# Editing a minibinder against a probable inosine/xanthosine triphosphatase

The target is a probable inosine/xanthosine triphosphatase from Sulfolobaceae.

Target sequence: MVTIALGSKNPVKISATKEALEILRLNWDLIATDIDSGVDKQPFCDQTYVGARNRALNAIKATNADIGLGIEGGVCNVYGKFIANAVVYVITKEGVENFAISSSFTLPSSIVSLILQGKELGEASDIIFKTINSKTKEGAVGLLTNNIIDRKTLYVQPIILALYPIYNTIINNTLF

Starting binder, the first parent sequence: NEIEELIALAEKRIEILEREREKAREDRRAGKGDPKAIARKLDYFYYILKMFRQALRSFRAELAAQQ

Computed backbone of the complex, before any changes:
Amino acid sequence: MVTIALGSKNPVKISATKEALEILRLNWDLIATDIDSGVDKQPFCDQTYVGARNRALNAIKATNADIGLGIEGGVCNVYGKFIANAVVYVITKEGVENFAISSSFTLPSSIVSLILQGKELGEASDIIFKTINSKTKEGAVGLLTNNIIDRKTLYVQPIILALYPIYNTIINNTLF
Amino acid sequence: NEIEELIALAEKRIEILEREREKAREDRRAGKGDPKAIARKLDYFYYILKMFRQALRSFRAELAAQQ
Repeated sequence: MVTIALGSKNPVKISATKEALEILRLNWDLIATDIDSGVDKQPFCDQTYVGARNRALNAIKATNADIGLGIEGGVCNVYGKFIANAVVYVITKEGVENFAISSSFTLPSSIVSLILQGKELGEASDIIFKTINSKTKEGAVGLLTNNIIDRKTLYVQPIILALYPIYNTIINNTLF
Repeated sequence: NEIEELIALAEKRIEILEREREKAREDRRAGKGDPKAIARKLDYFYYILKMFRQALRSFRAELAAQQ
């Protein structure tokens, strides 16, 4: 039985990982473990990638699983606009590594203003939408899209994309 | 206007972050605190200042284009 360790106990990340595995028809055993990202709670730009990689590496080490998976959300300024997205990082015991980035979306100026004042994205979103703990629920993406795209949905595609070197029978370990 | 407000906020935030970075550098030179924690903090300041300085340049270009 293949084991995959997720470097988070966030229920949204767990649910997205389970859904991605169901879509792929992979009967892997999921282990969720609480891992420090090694970066700030509000990662910016390259720190988001570093956090995702740290979570994957330390999840595989902590559990001795076959595969480590890390998911980290962050903010960056790209093409003159503040955007949010997530990075998904994968590593195997054999040393195969890959990553993918979720859909990115712009942040409204009201949220950008709060980020410039030192707020995290979740805090800024909660202030603007008068909600609590959106970080573990719909997230900024859900609040901005009237929950048509939520955080779970945002993570599913990049998980599938990050895993392809393992499950694609043409590409897998004989070609890396 | 809105872009002028964003410029002012970015300028203020960059100034605060630069002061915090200089304090961390001073602590490192003085041997105060945990060197690994200071190194991680200085790495954080590098990335966040780079991003906010880029954002400030973009806001200023947008303001100039409004003329």

All structures and outcomes here are computed rather than measured, each effect coming from a comparison of predicted interfaces.

## 1. What does histidine in place of the binder's Ala55 do?

Predicted affinity falls sharply. Ala55, on the second helix, rests against the target's Asn77 and Phe82, whereas the mutant cannot be placed reliably. An imidazole ring probably needs more room than this spot offers. The parent sequence stays unchanged unless a mutant improves on it.

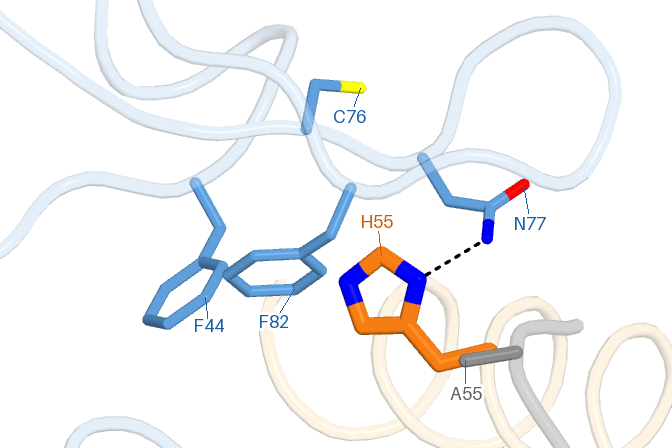
Histidine (orange) in place of Ala55 (gray), with the target's Phe44, Cys76, Asn77 and Phe82 in blue. Each close-up shows one of several predicted models, with close polar atoms joined by dashes; the description keeps to bonds found in a majority of the models.

## 2. How does phenylalanine in place of Glu2 fare?

The calculation disfavors it. Glu2, at the start of the binder's first helix, hydrogen-bonds to the target's Ser109. Phenylalanine still touches that serine, but its ring cannot form the bond, which may explain the loss.

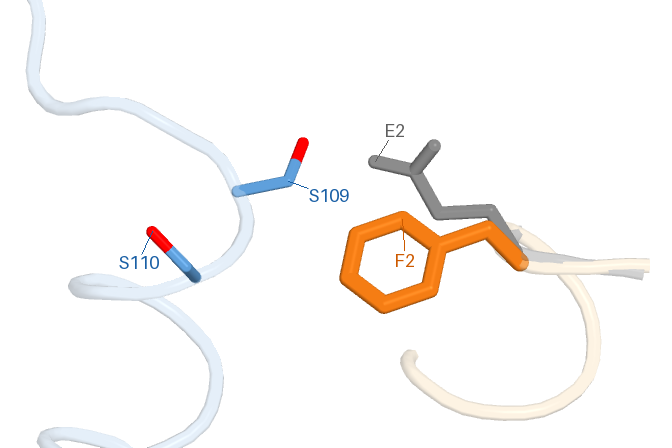
Phenylalanine in place of Glu2, with the target's Ser109 and Ser110.

## 3. What about glutamine in place of Leu6?

Predicted affinity is essentially unchanged. Leu6, on the first helix, lies against the target's Ser113. Glutamine instead meets the target's Leu116 and hydrogen-bonds to the backbone of Ser109, apparently an even trade. The parent sequence keeps leucine.

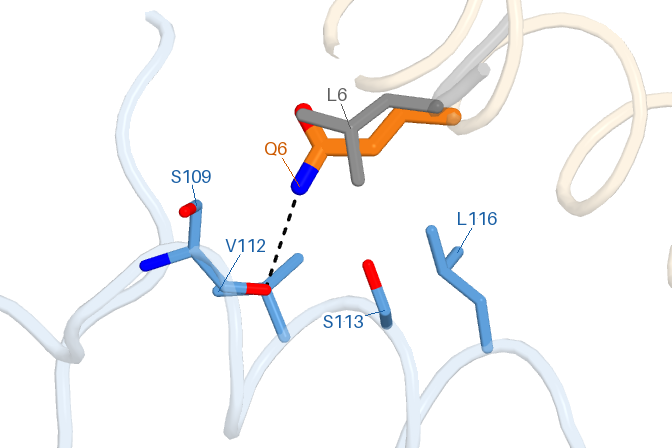
Glutamine in place of Leu6, with the target's Ser109, Val112, Ser113 and Leu116.

## 4. What happens with aspartate in place of Glu2 and phenylalanine in place of Leu9?

The pair is predicted to impair binding. In the parent sequence, Glu2 bonds to the target's Ser109, while Leu9 nestles against Ser113, Leu116 and Gln117 on the same target helix. The mutant has no dependable binding arrangement. A shorter acid, a bulkier ring or both could be responsible.

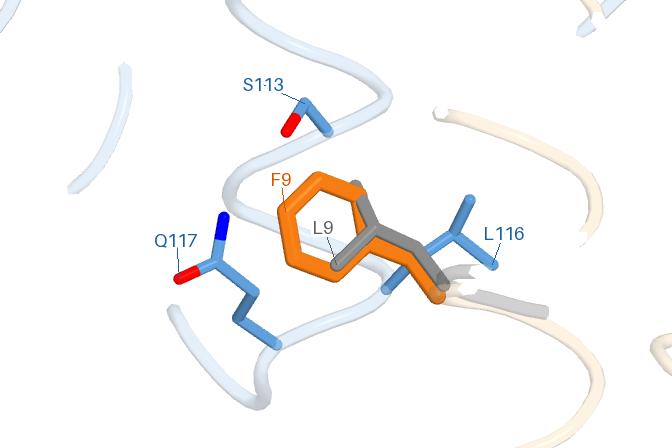
Phenylalanine in place of Leu9, with the target's Ser113, Leu116 and Gln117.

## 5. What do aspartate in place of Leu9 and leucine in place of Arg13 do?

The predicted effect is strongly negative. Both original first-helix residues contact the target's Leu116, and the model cannot dock the mutant with confidence. A carboxylate against that nonpolar side chain would plausibly be costly, though neither edit is tested alone.

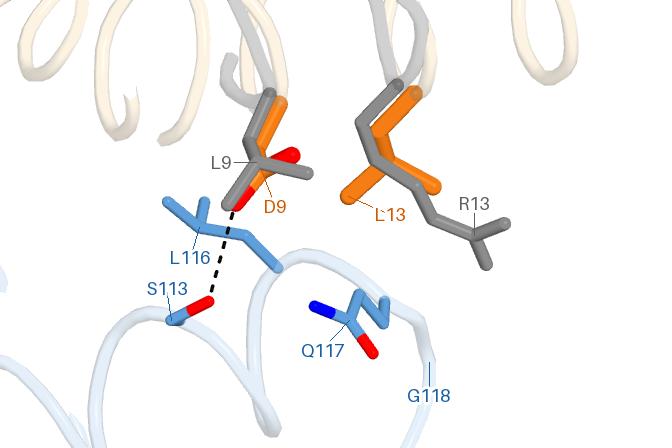
Aspartate in place of Leu9 and leucine in place of Arg13, with the target's Ser113, Leu116, Gln117 and Gly118.

## 6. How does serine in place of Leu9 compare?

This mutant is less likely to bind, by the model. Serine still reaches the target's Leu116 but gives up Ser113 and Gln117. A small polar side chain seems unable to cover the surface that leucine does.

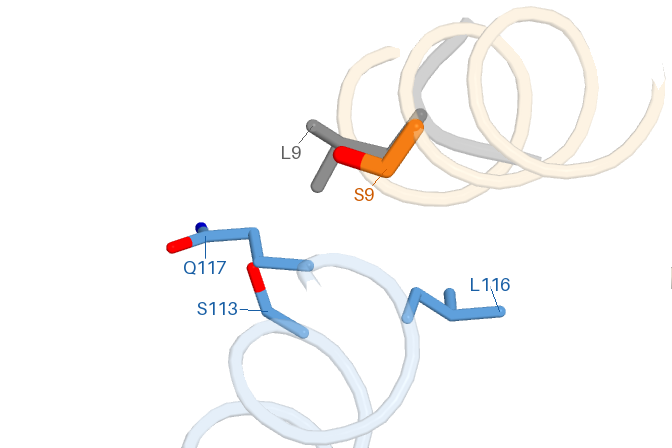
Serine in place of Leu9, with the target's Ser113, Leu116 and Gln117.

## 7. What follows from glutamine in place of Leu6 and threonine in place of Tyr44?

The predicted effect is neutral, and neither edit is kept. Gln6 again bonds to the target's Ser109 and touches Leu116. On the binder's second helix, Tyr44 leans on the target's Asp40, whereas threonine only grazes Gln47. Since glutamine alone is also neutral, the tyrosine probably contributes little.

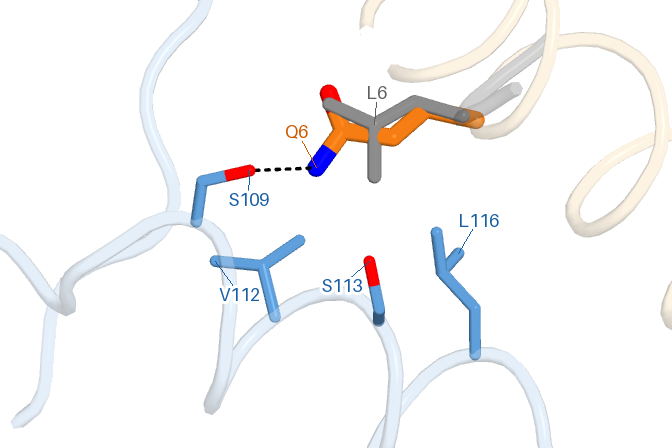
Glutamine in place of Leu6, with the target's Ser109, Val112, Ser113 and Leu116.

## 8. What about methionine in place of Arg13 and histidine in place of Gln54?

The calculation strongly disfavors them. Arg13 normally lies against the target's Leu116, and Gln54, on the binder's second helix, brushes the target's Asn77. The mutant's placement is too uncertain to show which edit matters. Losing the arginine's reach or charge is one possibility.

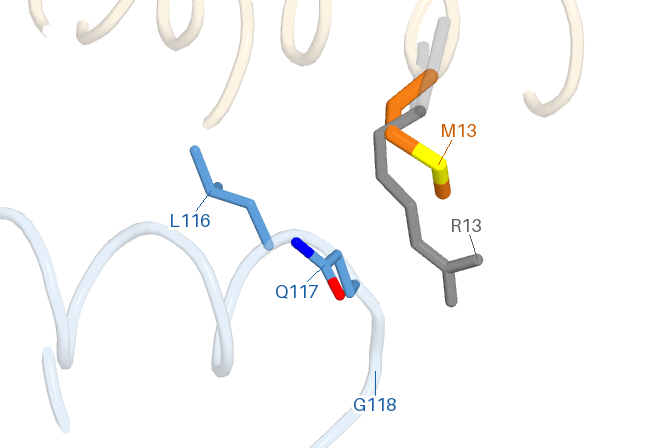
Methionine in place of Arg13, with the target's Leu116, Gln117 and Gly118.

## 9. What does tryptophan in place of Phe59 do?

Predicted affinity holds steady, so phenylalanine stays. Both rings, late in the second helix, contact the target's Phe82 and Leu116, and tryptophan also reaches Val112. Meanwhile, the target's Phe44 gains contact with the binder's Tyr44 and loses it with Phe52. The larger ring seems to rearrange the packing without net benefit.

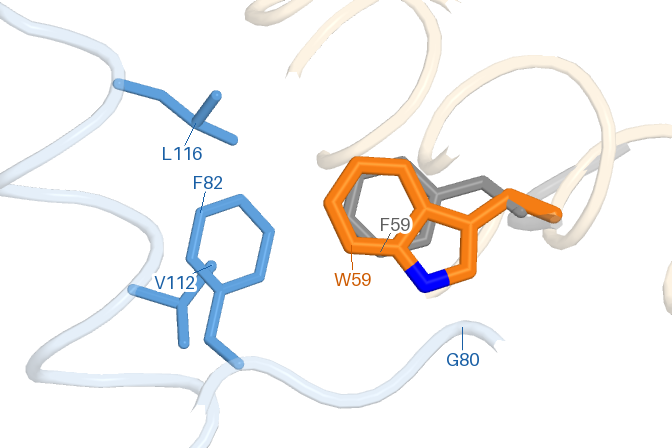
Tryptophan in place of Phe59, with the target's Gly80, Phe82, Val112 and Leu116.

## 10. How does alanine in place of Gln54 fare?

The calculation is indifferent, and the edit is not kept. A faint contact with the target's Asn77 disappears, while the binder's Ser58 gains a hydrogen bond to the target backbone at Gly80. The glutamine side chain appears dispensable.

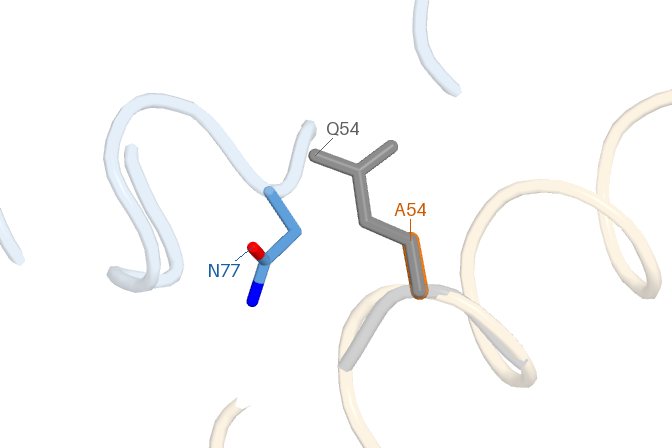
Alanine in place of Gln54, with the target's Asn77.

## 11. What happens with tyrosine in place of Ala55?

The mutant is far less likely to bind, by the model. Alanine's fit against the target's Asn77 and Phe82 gives way to an uncertain complex. As with histidine, the likely cause is a ring crowding a space suited to a methyl group.

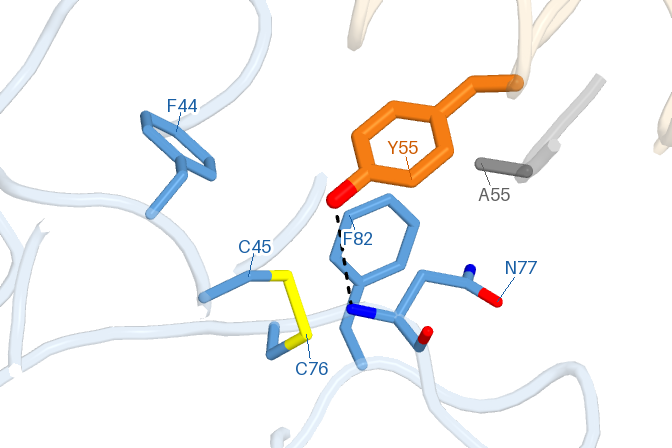
Tyrosine in place of Ala55, with the target's Phe44, Cys45, Cys76, Asn77 and Phe82.

## 12. What do asparagine in place of Leu9 and isoleucine in place of Phe59 do?

Predicted affinity falls steeply. Leu9 and Phe59 approach the target's Leu116 from different binder helices, and no convincing complex emerges when both change. The serine mutant suggests that a small polar residue at position 9 is costly, but isoleucine's share is unknown.

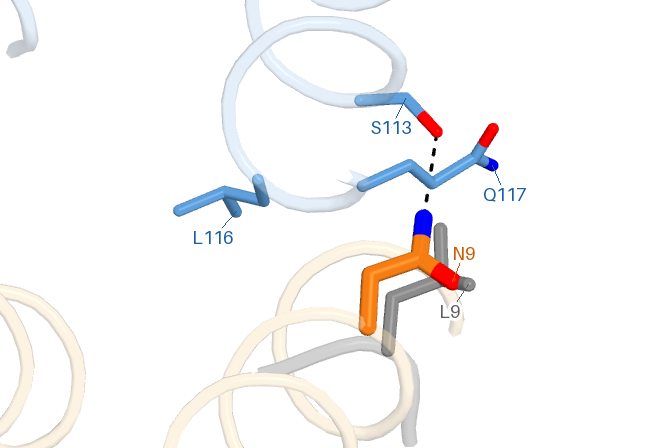
Asparagine in place of Leu9, with the target's Ser113, Leu116 and Gln117.

## 13. What about glutamate in place of Arg25 and glycine in place of Tyr46?

Predicted binding is about the same, and neither edit is carried forward. Positions 25 and 46, on the binder's first and second helices, make no lasting contact with the target before or after. That may be why a charge reversal and a helix-weakening glycine are tolerated.

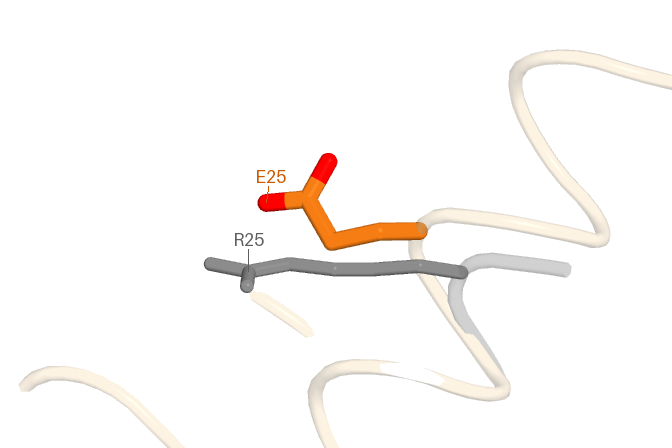
Glutamate in place of Arg25, with no target residue near enough to draw.

## 14. How does valine in place of Leu6 compare?

The predicted effect is negative. Leucine touches the target's Ser113, but the valine mutant has no reliable placement. Because glutamine is tolerated here, shape may matter more than hydrophobicity: valine is shorter than both, and its branching near the backbone suits helices less well.

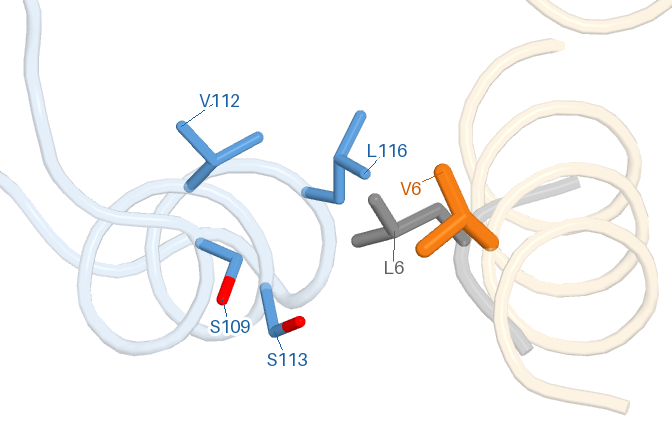
Valine in place of Leu6, with the target's Ser109, Val112, Ser113 and Leu116.

## 15. What does histidine in place of Tyr44 do?

Predicted affinity rises, and this mutant becomes the parent sequence. Histidine keeps tyrosine's contact with the target's Asp40, adds one with the target's Phe44 and hydrogen-bonds to its Gln47. A compact ring with polar nitrogens seems to suit this mixed surface better than tyrosine or threonine does.

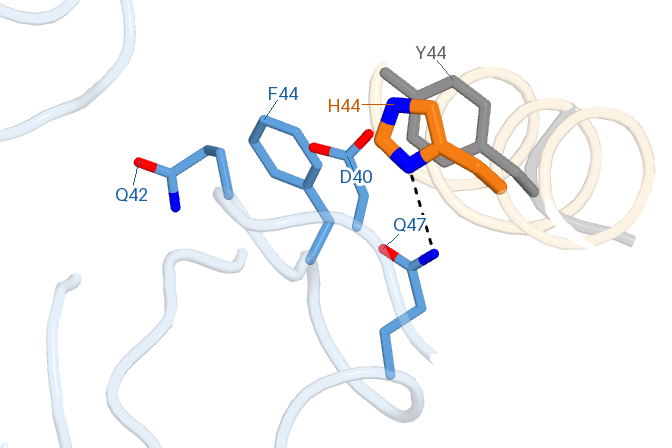
Histidine in place of Tyr44, with the target's Asp40, Gln42, Phe44 and Gln47.

## 16. How does phenylalanine in place of Leu6 fare?

Predicted affinity is level with that of the new parent sequence, so leucine stays. The ring keeps leucine's contact with the target's Ser113 and spreads onto Ser109, Val112 and Leu116. The contacts do not explain why the wider coverage brings no gain.

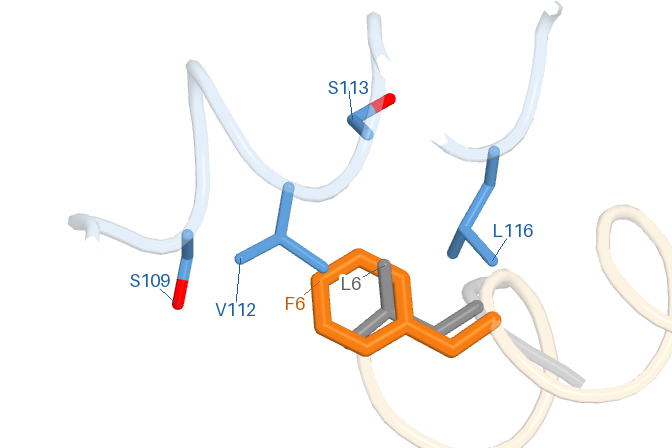
Phenylalanine in place of Leu6, with the target's Ser109, Val112, Ser113 and Leu116.

## 17. What happens with alanine in place of Ile48 and aspartate in place of Ser58?

The pair is predicted to improve binding greatly, and both second-helix edits are kept. Like isoleucine, Ala48 rests on the target's Phe44. Where Ser58 only skims the target's Asn77 and Gly80, aspartate hydrogen-bonds to the former and sits against the latter. The binder's Arg40 also regains a hydrogen bond to the target backbone at Val39, one seen in the starting design.

A carboxylate is a good partner for an asparagine amide, and a smaller residue at position 48 may let the helix settle more comfortably. Neither edit is tested alone, so the gain belongs to the pair.

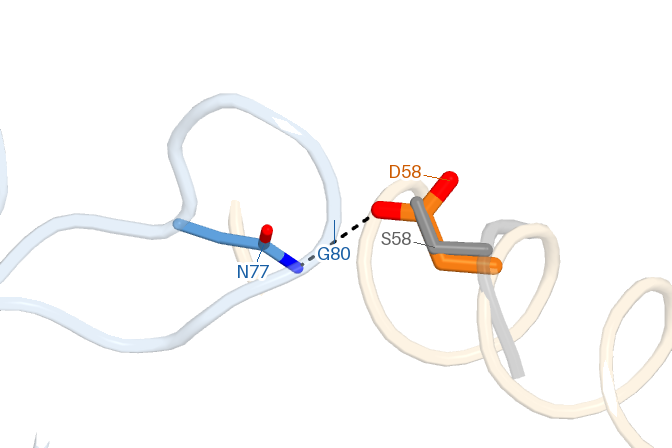
Aspartate in place of Ser58, with the target's Asn77 and Gly80.

## What does this target want from a binder?

The best design carries His44, Ala48 and Asp58. The calculation strongly favors it over the start and models its interface with confidence.

Final sequence: NEIEELIALAEKRIEILEREREKAREDRRAGKGDPKAIARKLDHFYYALKMFRQALRDFRAELAAQQ

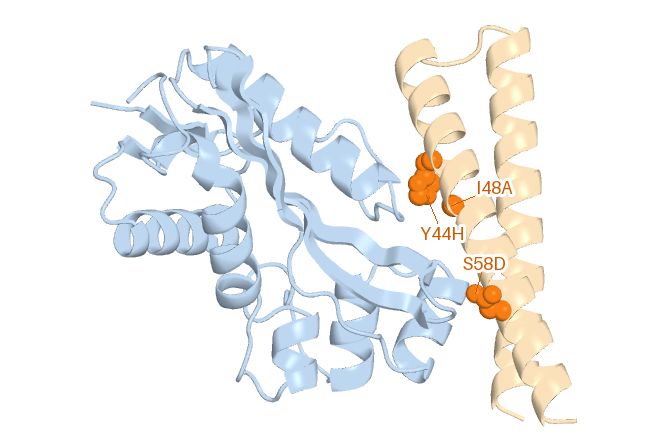
The final complex, with the target pale blue, the binder pale orange and the side chains that differ from the start as orange spheres.

At the center, the predictions favor nonpolar side chains over the target's Phe44, Phe82 and Leu116. The binder's Met51 and Phe52 make broad contacts there, though neither is varied. Leucine suits binder position 9, and either phenylalanine or tryptophan serves at 59. Position 55 does best with the small alanine.

Around this patch, the predictions favor polar partners: Glu2 for the target's Ser109, His44 for its Gln47, and Asp58, introduced together with Ala48, for its Asn77. The binder's Arg40 forms a salt bridge with the target's Asp36, and the binder's Tyr47 lies against the target's Asp46 and Gln47, but neither is tested.

By the model, the edits to avoid in the binder are rings at position 55, serine at 9, valine at 6 and phenylalanine at 2. Other replacements of Leu9, and those of Arg13, call for caution, although they appear only in disfavored pairs. Larger rings at 6 and 59 touch more of the target without raising predicted affinity.